# Editing a minibinder against ribosomal protein uL14

The target is large ribosomal subunit protein uL14.

Target sequence: MSKRGRGGSSGEKFRISLGLPVGAVINCADNTGAKNLYIISVKGIIGRLNRLPAAGVGDMVMATVKKGKSEPRKKVHPAGVIRQHRRKDEVFLYFEDNAGVIVNNKGKMKGSAITGPAAKECADLRPRIASNAGSIA

Starting binder: GIPALLRRYRALSRRNERILREVMRRNAENGEEDDEETMRMPERAEEIAHRQVALERRMEELAAQ

Co-folded model of the target and the binder:
């Protein structure tokens, strides 16, 4: 981290994002039949800096499904990120996994249930998703 | 270098955004039912994403030197 973060002699500082970039595979925590989500698009508001855009909890992404039932596979889905496994320091972890849920064009979940907790940030930003969670952490 | 790789990455993002807007437009028109063109869009979008992952990996390698 420190050598990469300091950049050595690379010129412009390129910062590695800590979020979920394009190409990340996360668990699908809903009951649509999808097992995972492959992220193909992340909103790139910060992408004009020397770093790549990455999604965090509460963000919406576009994703495809690589494992699961055939209906959700081979389709492009909007999805909301509900959990993120992230180590900020030696004091605590956030969640045991990275997870998201499939939604429709209006932001409502296609599934009816969420396996595991939804992060508080997701509940604050996406109440339509959080209403299907059994717990908020 | 990294500036050139970033330009390529962002160009792929713009192309992928056009594809994804078309998918969402078709979904709104068809009530989210599949049609033939919508079924082919995932492969195109995934191919672009794979190229972006390769560019990101290359930029990480350059930044670590």
């Amino acid at each position: 981290m420190s050598k990469r973060g300091r950049g050595g002699s690379s010129g412009e500082k390129f910062r590695i994002s800590l979020g979920l970039p394009v190409g990340a595979v996360i668990n699908c925590a809903d009951n649509t039949g999808a097992k995972n989500l492959y992220i193909i698009s992340v909103k790139g508001i910060i992408g004009r800096l020397n770093r790549l855009p990455a999604a965090g909890v509460g963000d919406m992404v576009m994703a495809t499904v690589k494992k699961g039932k055939s209906e959700p596979r081979k389709k492009v889905h909007p999805a909301g990120v509900i959990r993120q496994h992230r180590r900020k320091d030696e004091v605590f972890l956030y969640f045991e996994d990275n997870a998201g849920v499939i939604v429709n064009n209006k932001g409502k979940m296609k599934g009816s249930a969420i396996t595991g907790p939804a992060a508080k940030e997701c509940a604050d930003l996406r109440p339509r998703i959080a209403s299907n969670a059994g717990s908020i952490a | 270098g990294i500036p050139a790789l970033l330009r390529r990455y962002r160009a792929l993002s713009r192309r992928n955004e056009r594809i994804l807007r078309e998918v969402m437009r078709r979904n709104a028109e068809n009530g989210e039912e599949d049609d033939e063109e919508t079924m082919r869009m995932p492969e195109r979008a995934e191919e672009i994403a794979h190229r972006q992952v390769a560019l990101e990996r290359r930029m990480e390698e350059l930044a670590a030197q």

All structures and effects on binding here are a model's predictions, plausible but unmeasured.

## Tyr9Ile

The binder's Tyr9, in helix 1, rests against target Leu52. With isoleucine in its place, the variant scores below the parent sequence, meaning the best design so far. Ile9 still reaches Leu52, and binder Val53 picks up target Val22, but the smaller side chain may cover this surface less well than the ring.

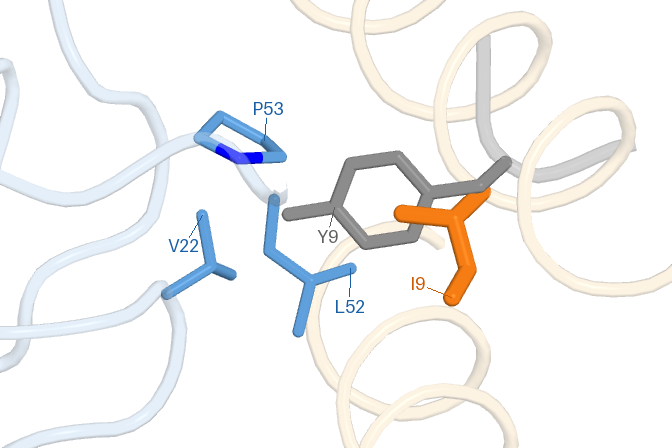
Tyr9Ile, with the old side chain gray, the new one orange, and target Val22, Leu52 and Pro53 blue. Dashes in these pictures mark polar contacts in a single prediction; some don't hold up in repeat predictions, and the text doesn't count them.

## Leu6Val and Glu32Phe

Leu6 in helix 1 grazes target Phe14, Asn50 and Leu52, while Glu32 in the binder's loop brushes target Lys75, Asn104 and Lys110. The pair is predicted to be tolerated, with no gain, and is not kept. Both replacements make only glancing contact, which may be why little changes.

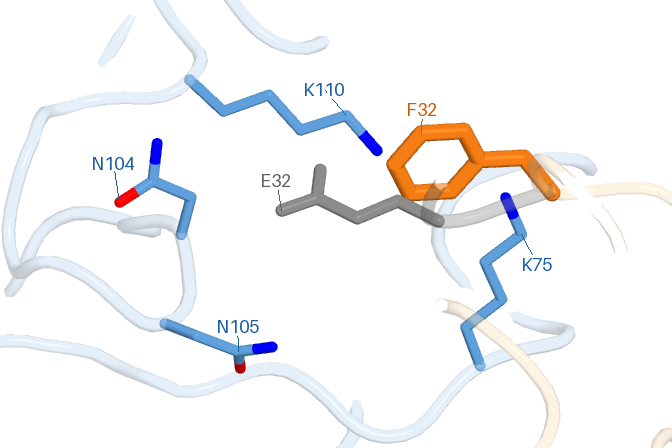
Glu32Phe near target Lys75, Asn104 and Lys110.

## Met24His, Asp34Leu and Glu60Asp

Met24 in helix 1 sits against target Met62, Pro78 and Asn105. The loop's Asp34 meets target Lys75, and Glu60 in helix 2 meets target Ile16. This variant is predicted to bind far worse. It cannot be placed reliably; losing methionine's hydrophobic contacts is one possible cause.

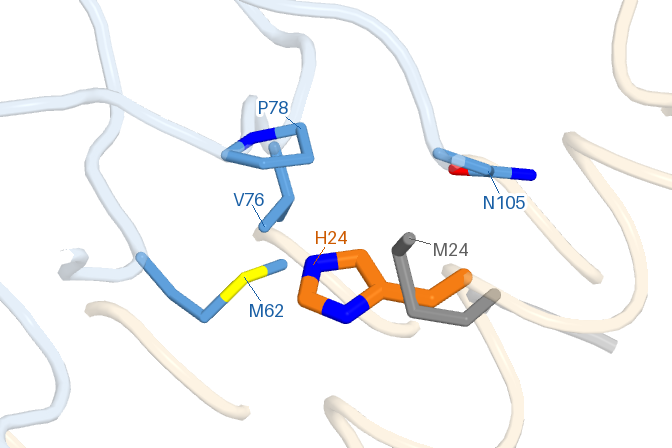
Met24His overlaid on the parent's pose, beside target Met62, Pro78 and Asn105.

## Gln52Phe and Ala64Glu

In helix 2, Gln52 skims target Val22 and Ile40, and Ala64 has no lasting contact. The predicted effect is strongly negative. Phe52 settles on Val22 and binder Ala45 on Ile40, but binder His50 stops packing against target Tyr38. The bulky ring may disturb how the helix sits, though neither edit is tested alone.

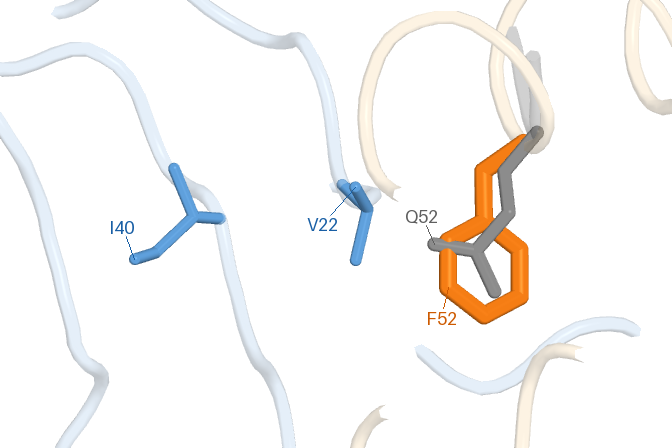
Gln52Phe beside target Val22 and Ile40.

## Arg10His, Ala49Met and His50Ser

Arg10 in helix 1 hydrogen-bonds to the backbone of target Leu49. In helix 2, Ala49 lies against target Tyr38 and Ile40, and His50 both touches and hydrogen-bonds to Tyr38. The variant is expected to be a weaker binder. Met49 adds target Val22 and Gly23, but His10 only brushes target Pro53 and Ser50 loses contact. The missing hydrogen bonds may outweigh the extra packing.

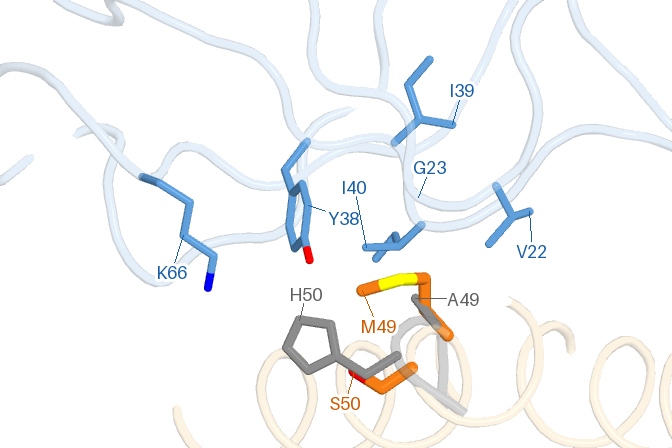
Ala49Met and His50Ser near target Val22, Gly23, Tyr38 and Ile40.

## Ala49Leu

Here only the binder's Ala49, facing target Tyr38 and Ile40, changes. The variant scores far below the parent sequence. No dependable binding arrangement emerges, suggesting that a branched leucine cannot fit where a methyl group does.

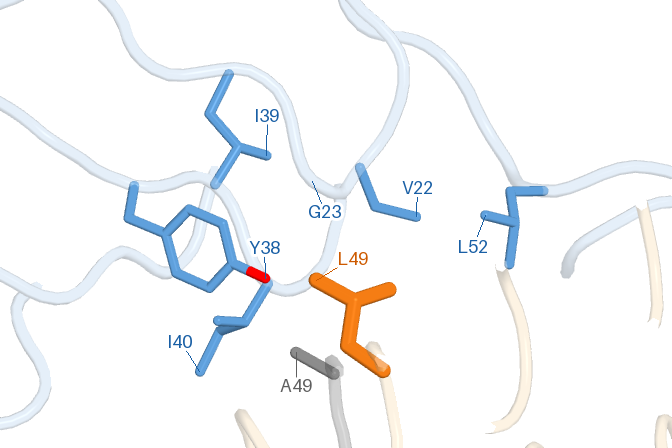
Ala49Leu facing target Val22, Tyr38 and Ile40.

## Glu56Gln

Glu56 in helix 2 leans on target Leu52. Glutamine is predicted to be advantageous, and this variant becomes the parent sequence. Gln56 adds target Pro21, while binder Leu6 and Tyr9 gain target Phe14 and Pro53, respectively. A neutral amide probably costs less than a carboxylate to bury against this nonpolar patch.

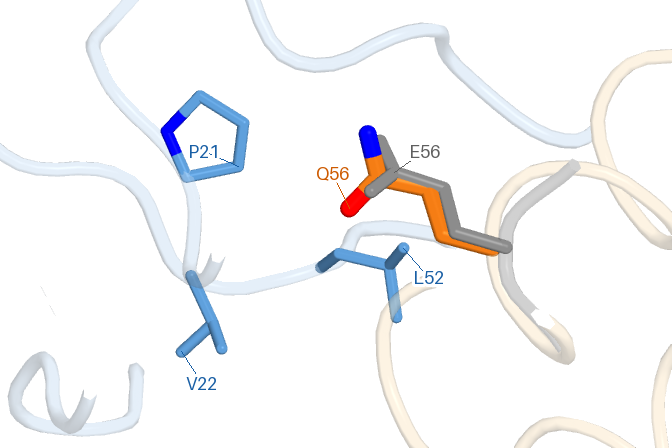
Glu56Gln beside target Pro21, Val22 and Leu52.

## Pro42Asp, His50Asn and Gln56Met

Along helix 2, Pro42 contacts target Lys74 and Val76, His50 engages target Tyr38, and Gln56 covers target Pro21 and Leu52. The variant is predicted to bind better, so all three edits carry forward.

Asp42 touches target Lys75 and Val76, Asn50 keeps the Tyr38 hydrogen bond, and Met56 retains glutamine's partners. Binder Asp34 gains a salt bridge to Lys75, although binder Arg10 lets go of target Leu49. An acid may suit the nearby lysines, and replacing proline may steady the helix, but the credit cannot be divided.

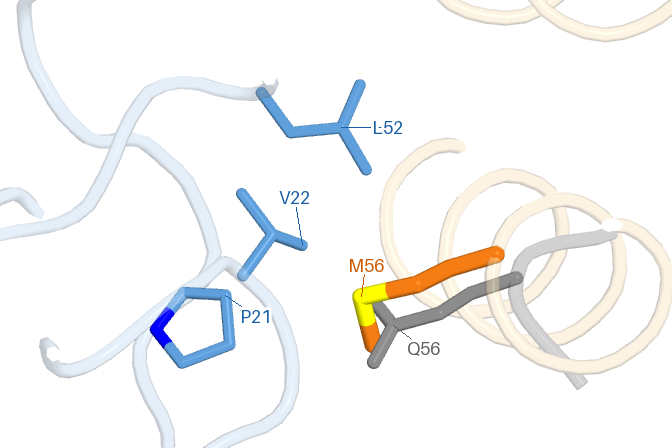
Gln56Met against target Pro21, Val22 and Leu52.

## Asn27Arg

Asn27 in helix 1 has no consistent target partner. With arginine, the variant scores about level with the parent sequence, which stays. Arg27 hydrogen-bonds to the backbone of target Val76, but binder Asp34 loses its salt bridge to target Lys75, perhaps cancelling the benefit.

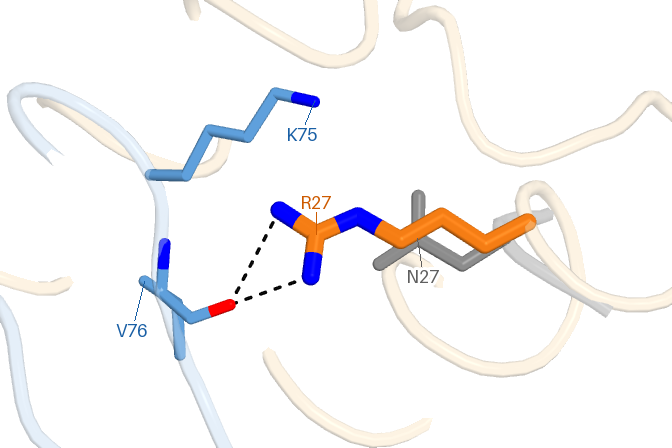
Asn27Arg near target Lys75 and Val76.

## Glu17Phe

Glu17, also in helix 1, makes no sustained contact with the target. Phenylalanine here is predicted to be severely damaging. It finds no partner either, and binder Leu6 merely gains target Asn50, so the contacts do not explain the drop.

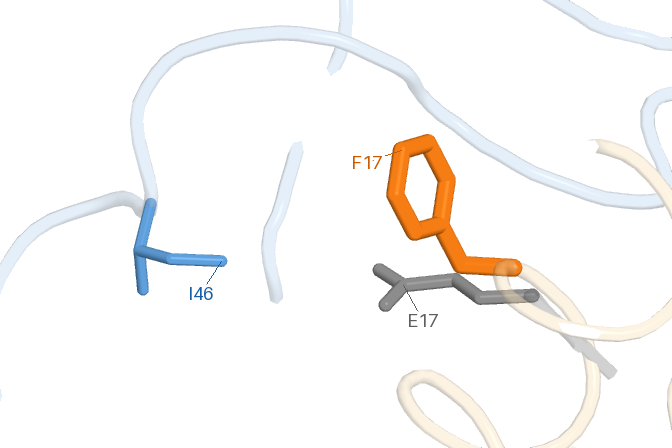
Glu17Phe with target Ile46.

## Asn27Arg and Met56Gln

The binder's unengaged Asn27 again becomes arginine, while its Met56, on target Pro21 and Leu52, reverts to glutamine. The predicted effect is neutral, and neither edit is kept. Arg27 bonds to the backbone of target Val76 but approaches the positive charge of target Lys75. Gln56 keeps both contacts. Since Asn27Arg alone is also neutral, glutamine and methionine appear roughly interchangeable at position 56.

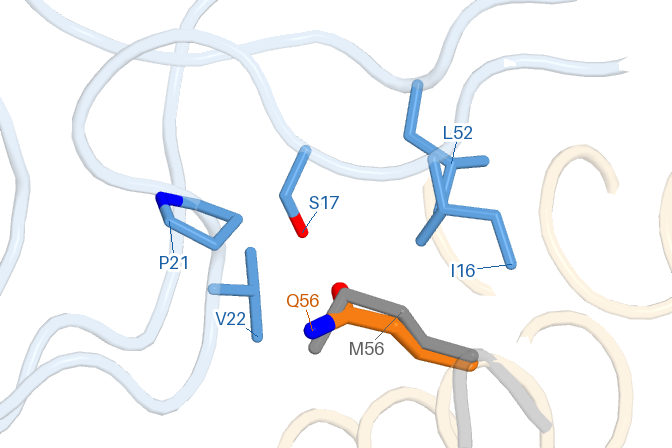
Met56Gln near target Pro21, Val22 and Leu52.

## Asn16Met, Leu20Met and Leu62Arg

In helix 1, Asn16 hydrogen-bonds to the backbone of target Ile40, and Leu20 nestles among target Ile40, Met62 and Val76. Leu62 in helix 2 grazes target Glu12. This combination is predicted to bind worse. Met20 preserves leucine's contacts and Arg62 makes none. Met16 touches Ile40 without the hydrogen bond, and binder Glu46 loses its bond to target Thr64; these polar losses may account for the decline.

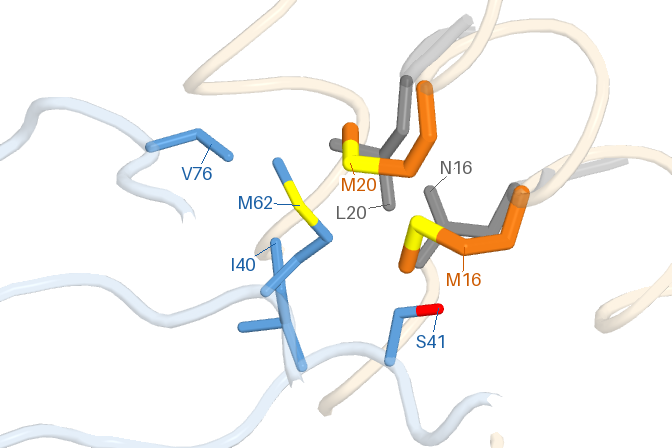
Leu20Met and Asn16Met beside target Ile40, Met62 and Val76.

## Arg14Lys and Leu20Asn

Arg14 in helix 1 lacks a regular partner, whereas Leu20 lies on target Ile40, Met62 and Val76. The variant is expected to be a much weaker binder. Its position on the target becomes uncertain, plausibly because polar asparagine suits that hydrophobic patch poorly, although Arg14Lys may contribute.

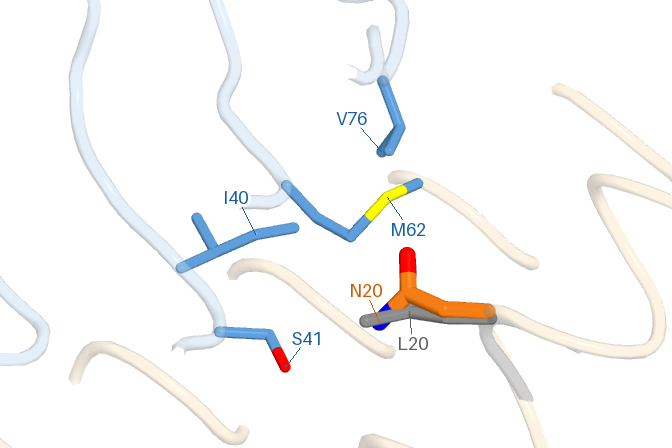
Leu20Asn overlaid on the parent's pose, among target Ile40, Met62 and Val76.

## Ile2Tyr, Met24His and Glu46His

In helix 1, Ile2 contacts target Glu12 and Phe14, and Met24 contacts target Met62, Pro78 and Asn105. Glu46 in helix 2 touches target Tyr38, hydrogen-bonds to Thr64 and pairs with Lys66. Together the edits score far below the parent sequence. Tyr2 retains Phe14 and His24 bonds to Asn105, but His24 leaves Met62 and Pro78, and His46 lacks the salt bridge. Either loss could matter.

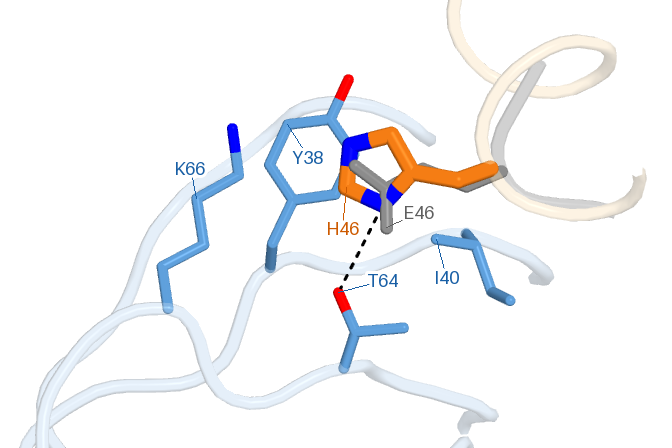
Glu46His near target Tyr38, Thr64 and Lys66.

## Ile2His and Gln52Trp

Binder Ile2 rests on target Glu12 and Phe14, and binder Gln52 lightly meets target Val22 and Ile40. The predicted effect is sharply negative. His2 disengages, Trp52 spreads over target Val22, Leu52 and Pro53, and the binder shifts. Despite new contacts elsewhere, its Leu20 loses target Val76 and its Met24 loses target Pro78 and Asn105. As with phenylalanine, a large ring at position 52 may gain contact at other residues' expense.

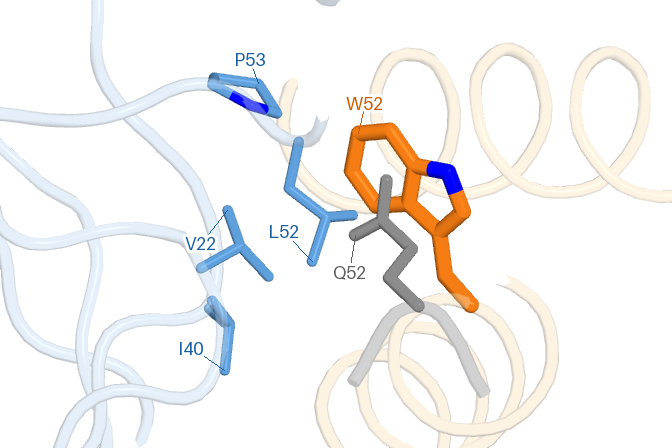
Gln52Trp beside target Val22, Ile40, Leu52 and Pro53.

## Arg10Phe and Ala45Leu

Binder Arg10 now lies along target Ile46 and bonds to the backbone of target Arg48, while Ala45 in helix 2 just reaches target Ile40. These edits are predicted to be highly damaging. No trustworthy placement results. Phenylalanine cannot supply arginine's hydrogen bond, and leucine may crowd Ile40.

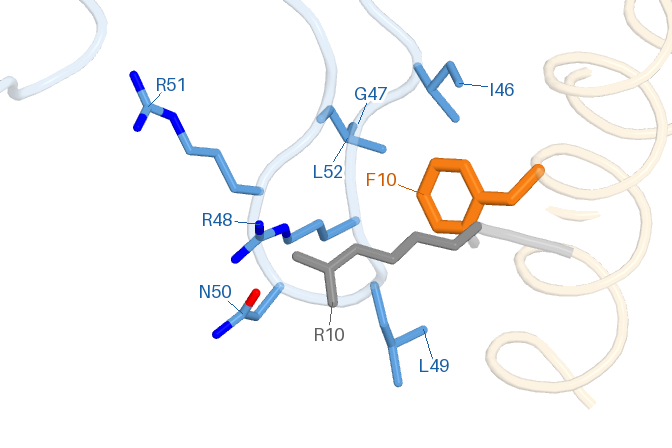
Arg10Phe by the target loop containing Ile46, Arg48 and Leu49.

## Asp42Glu and Met56Arg

In helix 2, Asp42 meets target Lys75 and Val76, and Met56 meets target Pro21 and Leu52. The variant scores above the parent sequence and replaces it. Both new residues keep those contacts and add hydrogen bonds to the target backbone, Glu42 at Val76 and Arg56 at Val22. Binder Arg10 also gains backbone bonds to target Leu49 and Arg51. Long side chains with polar tips probably help by packing and bonding at once, though neither edit is isolated.

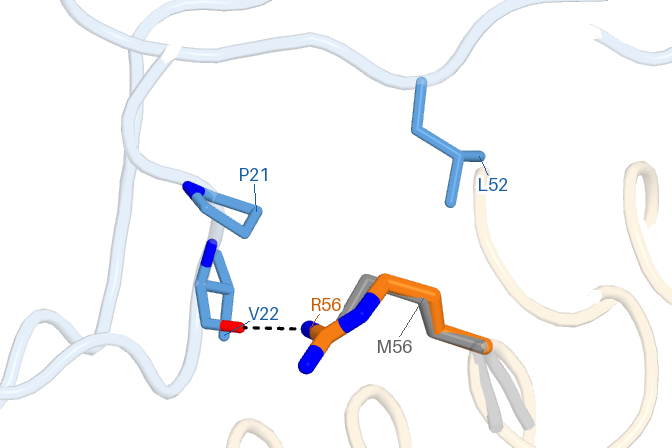
Met56Arg against target Pro21, Val22 and Leu52.

## Gln52Met and Glu60Leu

Gln52 in helix 2 skims target Val22 and Ile40, and Glu60, farther along, touches target Ile16. The variant is predicted to bind about as well as the parent sequence and is not adopted. Met52 packs against Val22, Leu60 keeps Ile16, and binder Leu6 trades target Phe14 for Asn50. Flexible methionine may be easier to accommodate here than a ring.

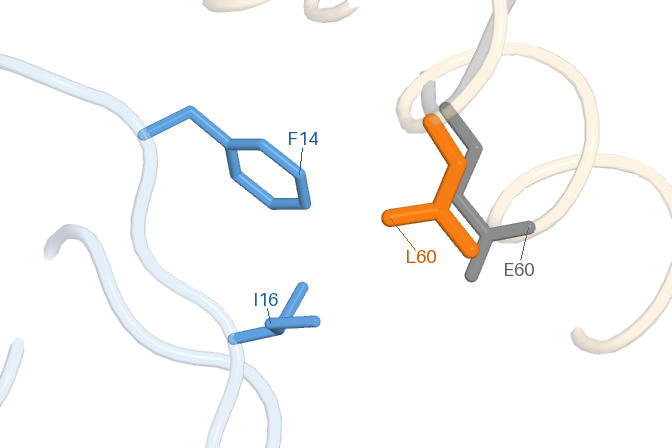
Glu60Leu near target Phe14 and Ile16.

## The final design and what the target wants

The best design carries Pro42Glu, His50Asn and Glu56Arg relative to the starting binder, and is predicted to bind far better.

Final binder: GIPALLRRYRALSRRNERILREVMRRNAENGEEDDEETMRMEERAEEIANRQVALRRRMEELAAQ

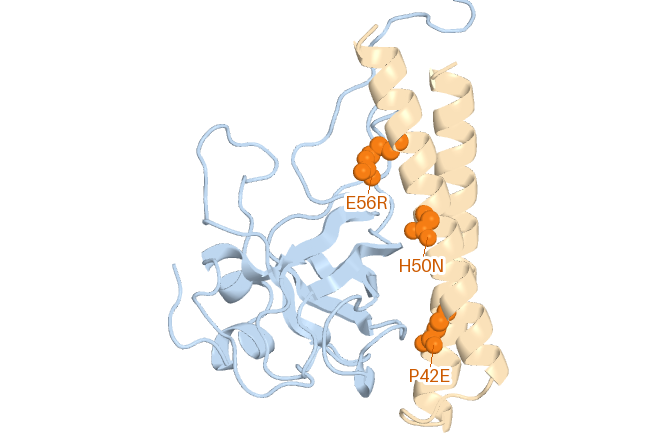
The final complex, with the target pale blue, the binder pale orange and the changed side chains as orange spheres.

The predictions favor hydrophobic side chains on two target patches: binder Ile2, Leu6, Tyr9 and Met59 over Phe14 and Leu52, and binder Leu20 and Met24 over Ile40, Met62, Val76 and Pro78. Against target Ile40, they prefer a small alanine at position 49.

They also favor polar groups that reach the target's backbone, supplied by binder Arg10, Asn16, Glu42 and Arg56. An acid at position 46 suits target Thr64 and Lys66, and position 50 suits a hydrogen-bond partner for target Tyr38.

Single edits argue against isoleucine at binder position 9, phenylalanine at 17, leucine at 49 and glutamate at 56. Combined edits suggest, less certainly, avoiding aromatic rings at 52 and polar residues at 20 and 24. In these predictions, extra packing seldom helps when it costs established contacts.